Designing a nanobody against an MmcQ-like protein

The target is an MmcQ-like protein from Pedobacter: MITAAWIESVCLDFEGVTEHPHFDKKAFKFKNRIFATLDFERGKLSIKLSEIDQSVFCDFQPEKIYRANGAWGKQGWTIFAFNTLKSAMLIDALTLGYVMISQNKNKLS

The starting nanobody, numbered sequentially like the target, is: QVQLVESGGGLVQAGGSLRLSCAASGSISSFYYMGWYRQAPGKQRELVAAIFILGSIGYADSVKGRFTLSRDNAKNTVYLQMNSLKPEDTAVYYCNVARDAIYWGQGTQVTVSS

Every structure and every effect on binding described here is a computer prediction, not a measurement.

1. What does L to S at position 54 do to the nanobody's CDR2, when the starting design has no reliable pose from which to read the leucine's contacts? The substitution is predicted to impair binding. The serine variant has no dependable placement either, so contacts cannot explain the result. The starting design remains the incumbent, the best so far.

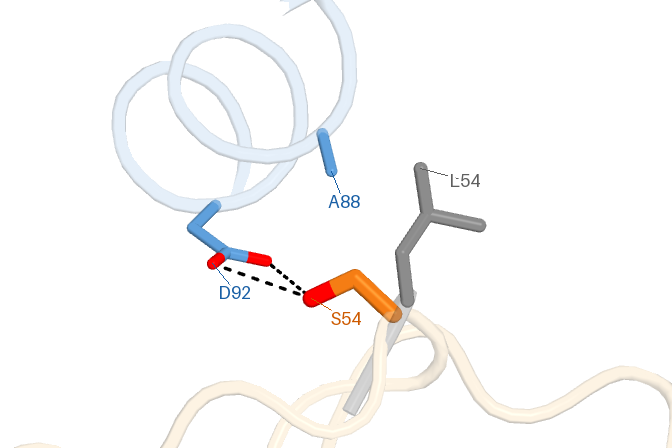
L to S at position 54 near target A88 and D92, with the old binder laid onto the new pose, the old side chain gray, the new one orange and target residues blue. In every panel, a dashed line is a polar contact in that particular model; some don't hold up in repeat predictions, and the text doesn't count them.

2. Neither isoleucine has known contacts, so what comes of I to L at position 53 in CDR2 together with I to R at position 102 in CDR3? The modelled interaction gets stronger, and both are carried forward. A pose emerges in which binder L53 rests against target L108, while binder R102 forms a hydrogen bond to target S55 and a salt bridge with D59. Pairing opposite charges plausibly helps anchor the nanobody, though the two substitutions cannot be credited separately.

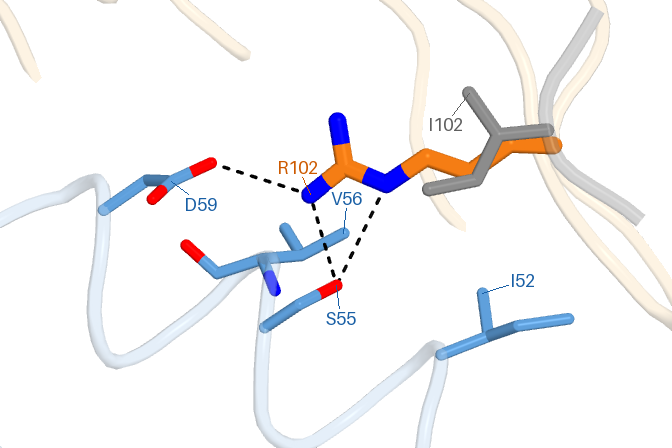
I to R at position 102, with target I52, S55, V56 and D59.

3. The binder's R99, in CDR3, only grazes target K105 and L108. What follows from R to G at position 99? The design is predicted to bind more tightly and becomes the incumbent. The glycine just brushes target I52, while binder L53 gains packing on target T95. Removing a positive charge from beside a target lysine may help, but the benefit seems indirect.

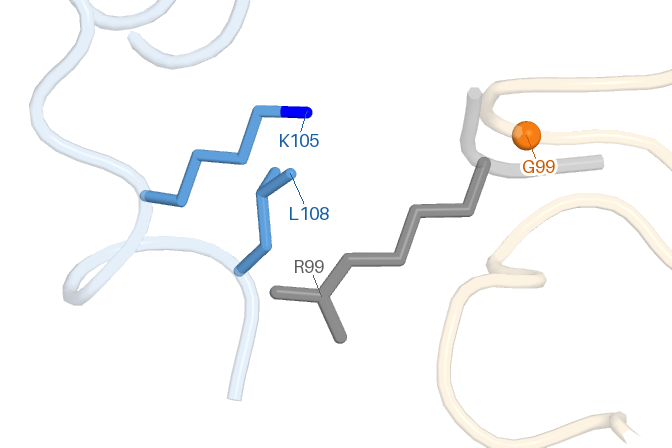
R to G at position 99, with target K105 and L108.

4. In CDR1, binder Y32 hydrogen-bonds to target D53 and packs against L96 and L108. Binder L54 lies on target I91 and D92, with a backbone hydrogen bond to D92. How does the design fare with Y to G at position 32 and L to R at position 54? The modelled interaction gets much weaker, and both are dropped. The arginine keeps the packing and forms a salt bridge with target D92, but the glycine holds no lasting contact. Binder Y33 also loses target D53, and binder F52 loses target M89. The new charge pair apparently cannot offset these losses.

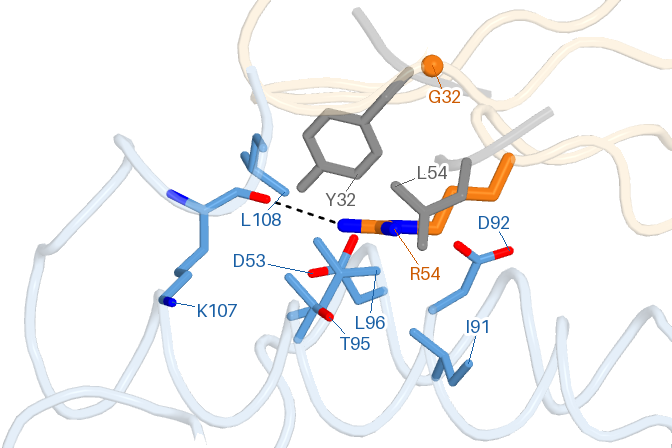
Y to G at position 32 and L to R at position 54, with target D53, I91, D92, L96 and L108.

5. With binder Y32 still on target D53, L96 and L108, and binder G99 skimming target I52, what about Y to M at position 32 plus G to N at position 99? The pair is predicted to impair binding severely and is discarded. Methionine keeps only the packing on target L96, and asparagine still hardly reaches I52. Binder L54 and S56 gain contacts with target T95 and D92, respectively, but binder Y33 loses target D53 and F57. Leaving D53 without either CDR1 hydrogen bond is a likely cost.

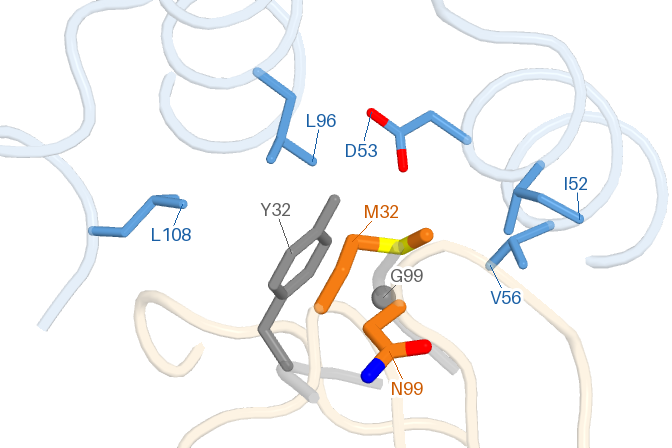
Y to M at position 32 and G to N at position 99, with target I52, D53, V56, L96 and L108.

6. What does G to N at position 99 do alone, replacing a glycine that scarcely meets target I52? The variant is predicted to bind more weakly, so glycine stays. The asparagine adds no contact of its own. Binder F52 gains packing on target D92, but binder Y32 loses its hydrogen bond to target D53 and binder L53 leaves target T95, suggesting a shifted pose. The drop is smaller than in step 5, so the methionine probably did harm there too.

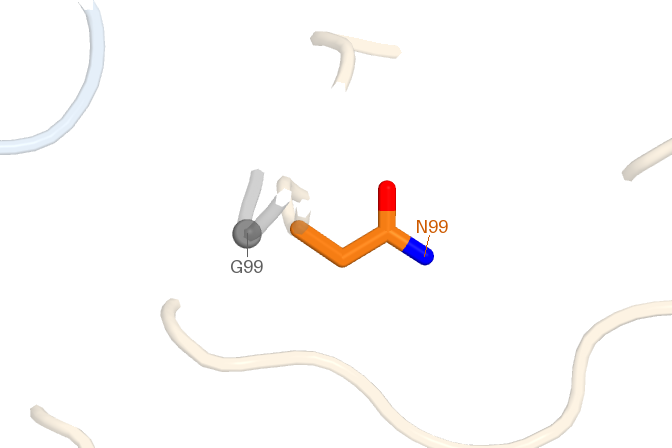
G to N at position 99, with no target residue close enough to be drawn.

7. Binder Y33, in CDR1, hydrogen-bonds to target D53 and packs on D53, V56 and F57. What is the effect of Y to L at position 33? The modelled interaction weakens, and tyrosine is retained. Leucine touches only target V56. Binder F52 picks up target D92, while the framework's L47 loses target D59. Leucine may fit this site less well, but the contacts do not show which loss matters.

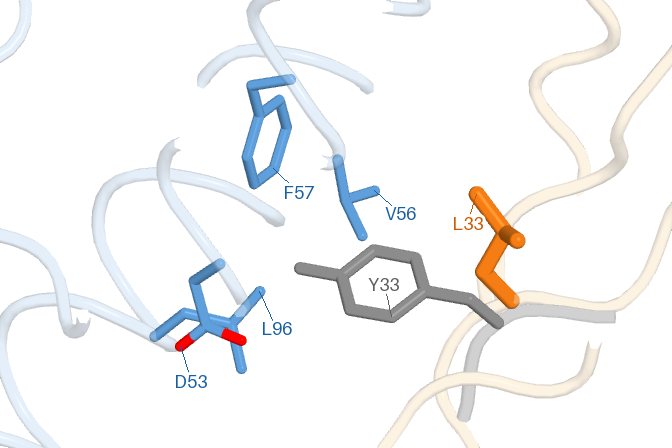
Y to L at position 33, with target D53, V56, F57 and L96.

8. Binder Y32 bonds to target D53 and leans on L96 and L108, while binder L53 packs against target D92, T95, L96 and L108. Where do Y to K at position 32 and L to Y at position 53 lead? They are predicted to improve binding greatly, and both enter the incumbent. The lysine forms a salt bridge with target D53 while its carbon chain lies on L96. The new tyrosine also packs on L96 and makes a backbone hydrogen bond to target D92. Binder L54 gains target T95 and binder R102 gains target I52, although binder S56 loses a hydrogen bond to target D92. Lysine seems well suited to an acid beside a hydrophobic residue, but the credit belongs to the pair.

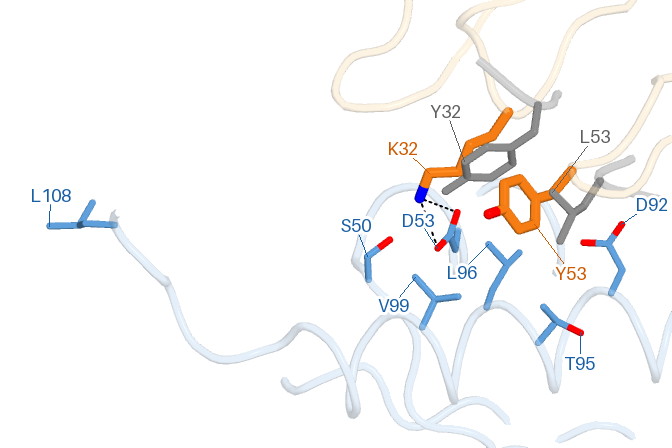
Y to K at position 32 and L to Y at position 53, with target D53, D92, T95, L96 and L108.

9. Binder G99 still makes only glancing contact with target I52. What happens with a large ring there, in G to Y at position 99? Predicted binding is essentially unchanged, and the incumbent keeps glycine. Tyrosine hardly touches I52 either, and binder R102 loses its packing on that target residue. Size alone evidently does not govern this position, and direct contacts do not explain its preferences.

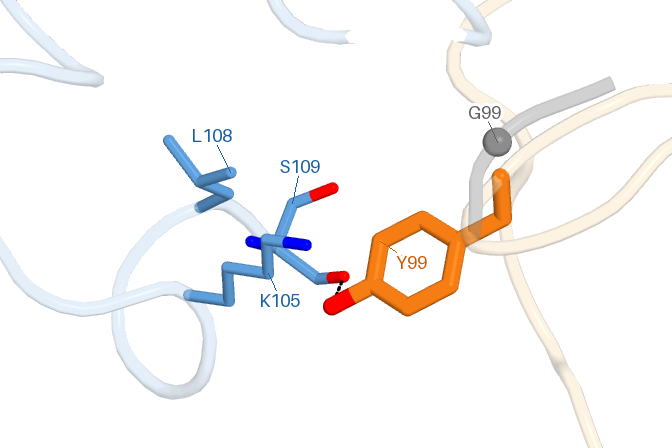
G to Y at position 99, with target K105, L108 and S109.

10. In CDR2, binder S56 lies just within reach of target A88, M89 and D92. What does S to N at position 56 bring? It is predicted to improve binding and is carried forward. Asparagine packs on target A88 and M89 and hydrogen-bonds to both the A88 backbone and D92. Binder R102 also regains its hydrogen bond to target S55. The larger side chain probably fills a gap against this helix that serine leaves open.

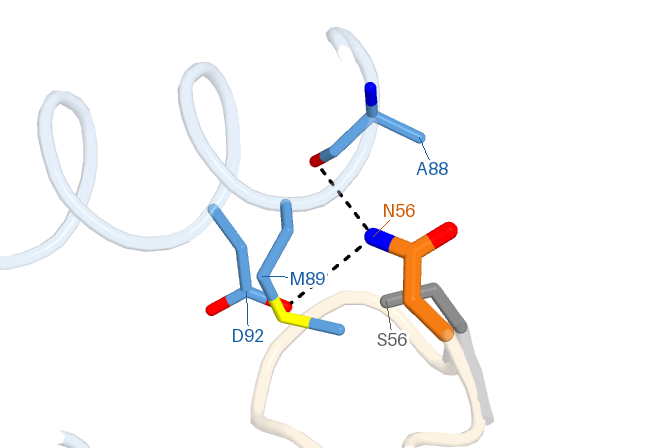
S to N at position 56, with target A88, M89 and D92.

11. At the end of CDR2, binder G58 lightly touches target F60 and M89, and binder Y59 grazes target F60 and Q61. What results from G to L at position 58 with Y to L at position 59? The design is predicted to bind far more weakly and is set aside. Binder L58 packs on target F60, while binder L59 has no stable contact. Binder F52 and R102 gain packing on target D92 and V56, respectively, but the framework residues Y37 and L47 both lose target D59. Bulk at position 58 may push the partners out of register, though the lost tyrosine could also matter.

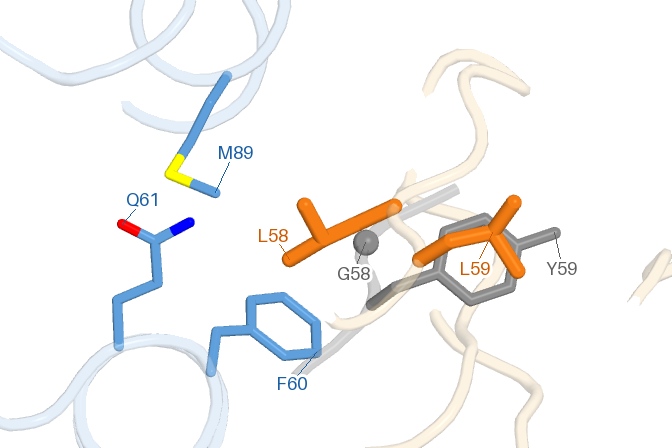
G to L at position 58 and Y to L at position 59, with target F60, Q61 and M89.

12. Binder F52, in CDR2, nestles among target V56, F57, F60 and M89. How does one added hydroxyl, F to Y at position 52, play out? The modelled interaction becomes much weaker, and no trustworthy pose remains. With no new contacts to inspect, the likely reason is that this hydrophobic patch offers neither room nor a partner for a polar group. Phenylalanine stays.

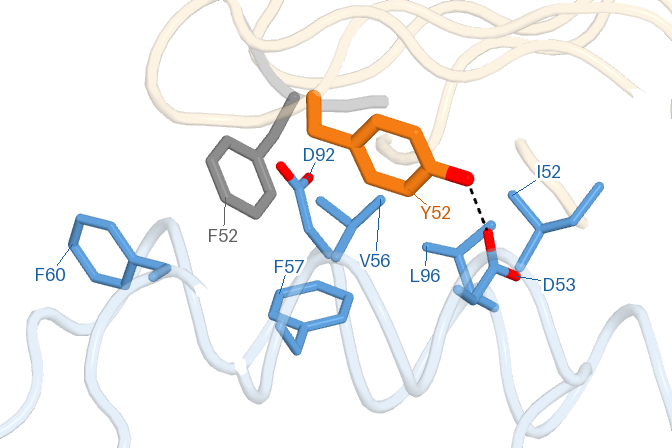
F to Y at position 52, with target residues including V56, F57 and F60.

13. Binder G55, in CDR2, brushes target D92, while binder R102 packs on target I52, hydrogen-bonds to S55 and pairs with D59. What do G to S at position 55 and R to G at position 102 do together? They are predicted to impair binding, and neither is kept. Neither new residue holds steadily to the target. Losing the arginine's contacts is the obvious suspect, consistent with step 2, but the serine may contribute.

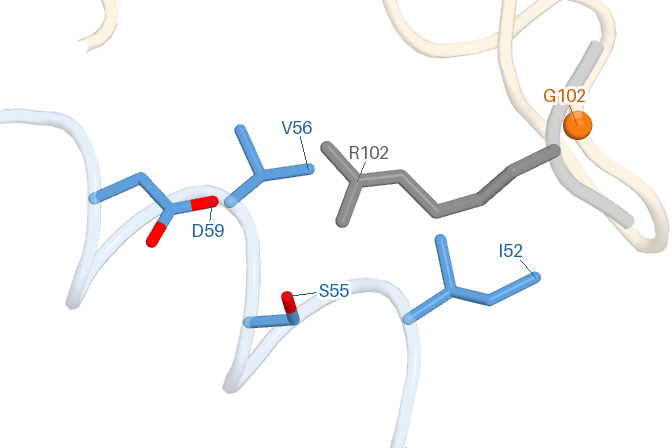
R to G at position 102, with target I52, S55, V56 and D59.

14. Binder G58 has only faint contact with target F60 and M89, as binder Y59 does with target F60 and Q61. What if G to L at position 58 comes with Y to F at position 59? Predicted binding weakens sharply, so the incumbent stands. The leucine packs on target F60 and M89, and the phenylalanine finds no steady partner. Binder F52 gains target D92, but binder N56 loses both hydrogen bonds. Keeping a ring at position 59 brings no rescue, which points toward the leucine without isolating it.

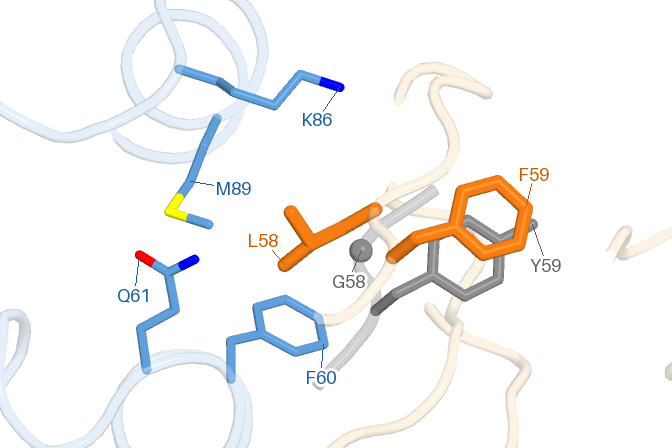
G to L at position 58 and Y to F at position 59, with target F60, Q61, K86 and M89.

15. Binder Y53 packs on target T95 and L96, binder L54 packs on target I91, D92 and T95, and each has a backbone hydrogen bond to D92. How do Y to L at position 53 and L to F at position 54 compare? This variant is predicted to bind much more weakly and is rejected. Binder L53 only skims target L96, and binder F54 keeps packing on target D92 and T95 but not I91. Both backbone bonds disappear, suggesting that the loop no longer sits properly on the helix.

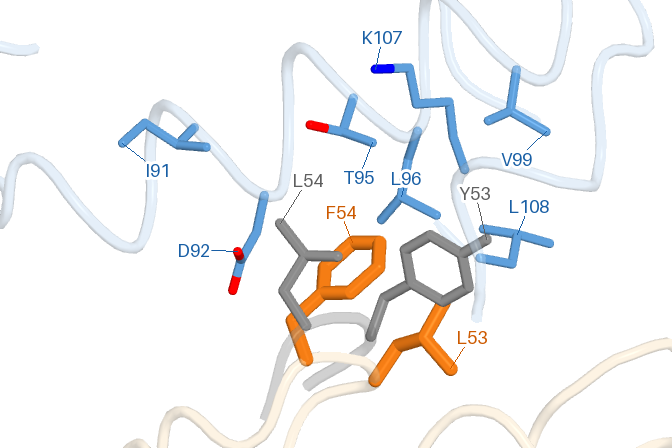
Y to L at position 53 and L to F at position 54, with target I91, D92, T95 and L96.

16. Binder N56 packs on target A88 and M89 and hydrogen-bonds to the A88 backbone and D92. What does a nonpolar side chain do, in N to I at position 56? The modelled interaction stays about as strong, and asparagine is kept. Isoleucine packs on all three target residues without those bonds. Filling the space may therefore matter more than hydrogen bonding.

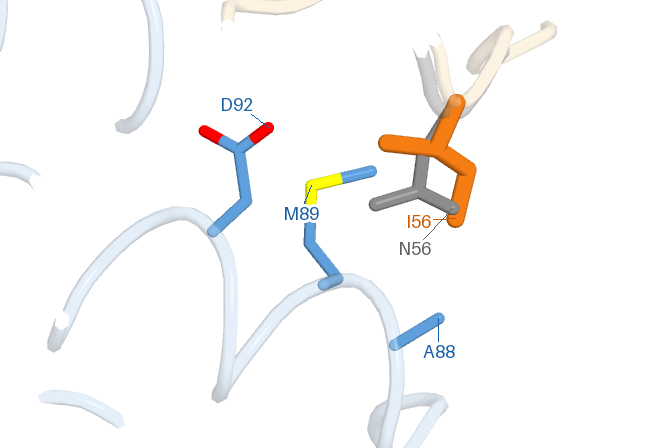
N to I at position 56, with target A88, M89 and D92.

17. Binder G58 grazes target F60 and M89, and binder A98, in CDR3, grazes target I52. What comes of G to T at position 58 and A to L at position 98? They are predicted to impair binding heavily, and both are dropped. No reliable pose survives, so contacts cannot assign blame. Crowding at either site is plausible, and it would fit the other replacements of G58.

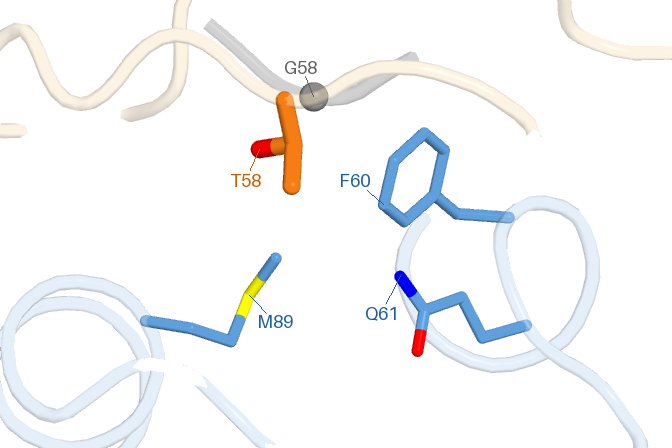
G to T at position 58, with target F60, Q61 and M89.

18. Binder Y33 now hydrogen-bonds to target D53 and packs on D53 and V56. What follows from Y to I at position 33? Predicted binding is about level, and tyrosine stays. Isoleucine touches only target V56, as leucine did in step 7, so contacts do not explain their different outcomes. Perhaps binder K32, now paired with target D53, makes the tyrosine's bond dispensable.

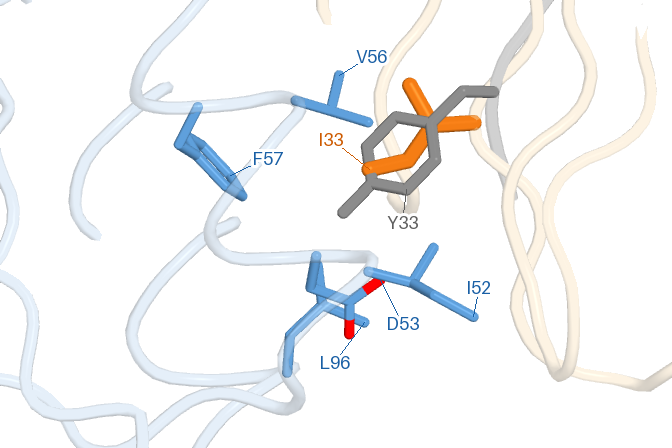
Y to I at position 33, with target D53, V56, F57 and L96.

The best design overall is the incumbent from step 10, which has a confidently modelled interface and is predicted to bind far more tightly than the start. It carries Y to K at position 32, I to Y at position 53, S to N at position 56, R to G at position 99 and I to R at position 102.

Its sequence is: QVQLVESGGGLVQAGGSLRLSCAASGSISSFKYMGWYRQAPGKQRELVAAIFYLGNIGYADSVKGRFTLSRDNAKNTVYLQMNSLKPEDTAVYYCNVAGDARYWGQGTQVTVSS

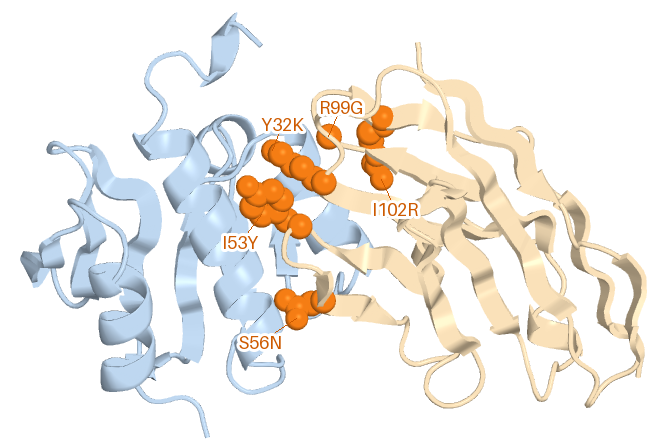
The whole final complex, with the target pale blue, the binder pale orange and the side chains that differ from the start as orange spheres.

The predictions favor a binder that spans two helical stretches of the target, I52 to F60 and A88 to L96. On the first, they favor positive side chains facing the acids, with binder K32 at target D53 and binder R102 at target D59, although neither was tested alone. The framework's Y37 and L47 also meet D59. Binder position 33 covers target V56 with tyrosine or, in the final background, isoleucine. The hydrophobic patch of target V56, F57, F60 and M89 prefers phenylalanine at binder position 52.

On the second stretch, the predictions favor binder Y53 and L54, which pack along the helix and make backbone hydrogen bonds to target D92. Binder position 56 does well with a medium-sized side chain, asparagine or isoleucine, against target A88 and M89.

The predictions argue against a hydroxyl on binder F52, leucine at position 33, and arginine or asparagine at position 99. They also disfavor the paired substitutions that remove CDR1's bonds to target D53, disturb binder Y53 and L54, or put a side chain on binder G58, even when those bring a new contact.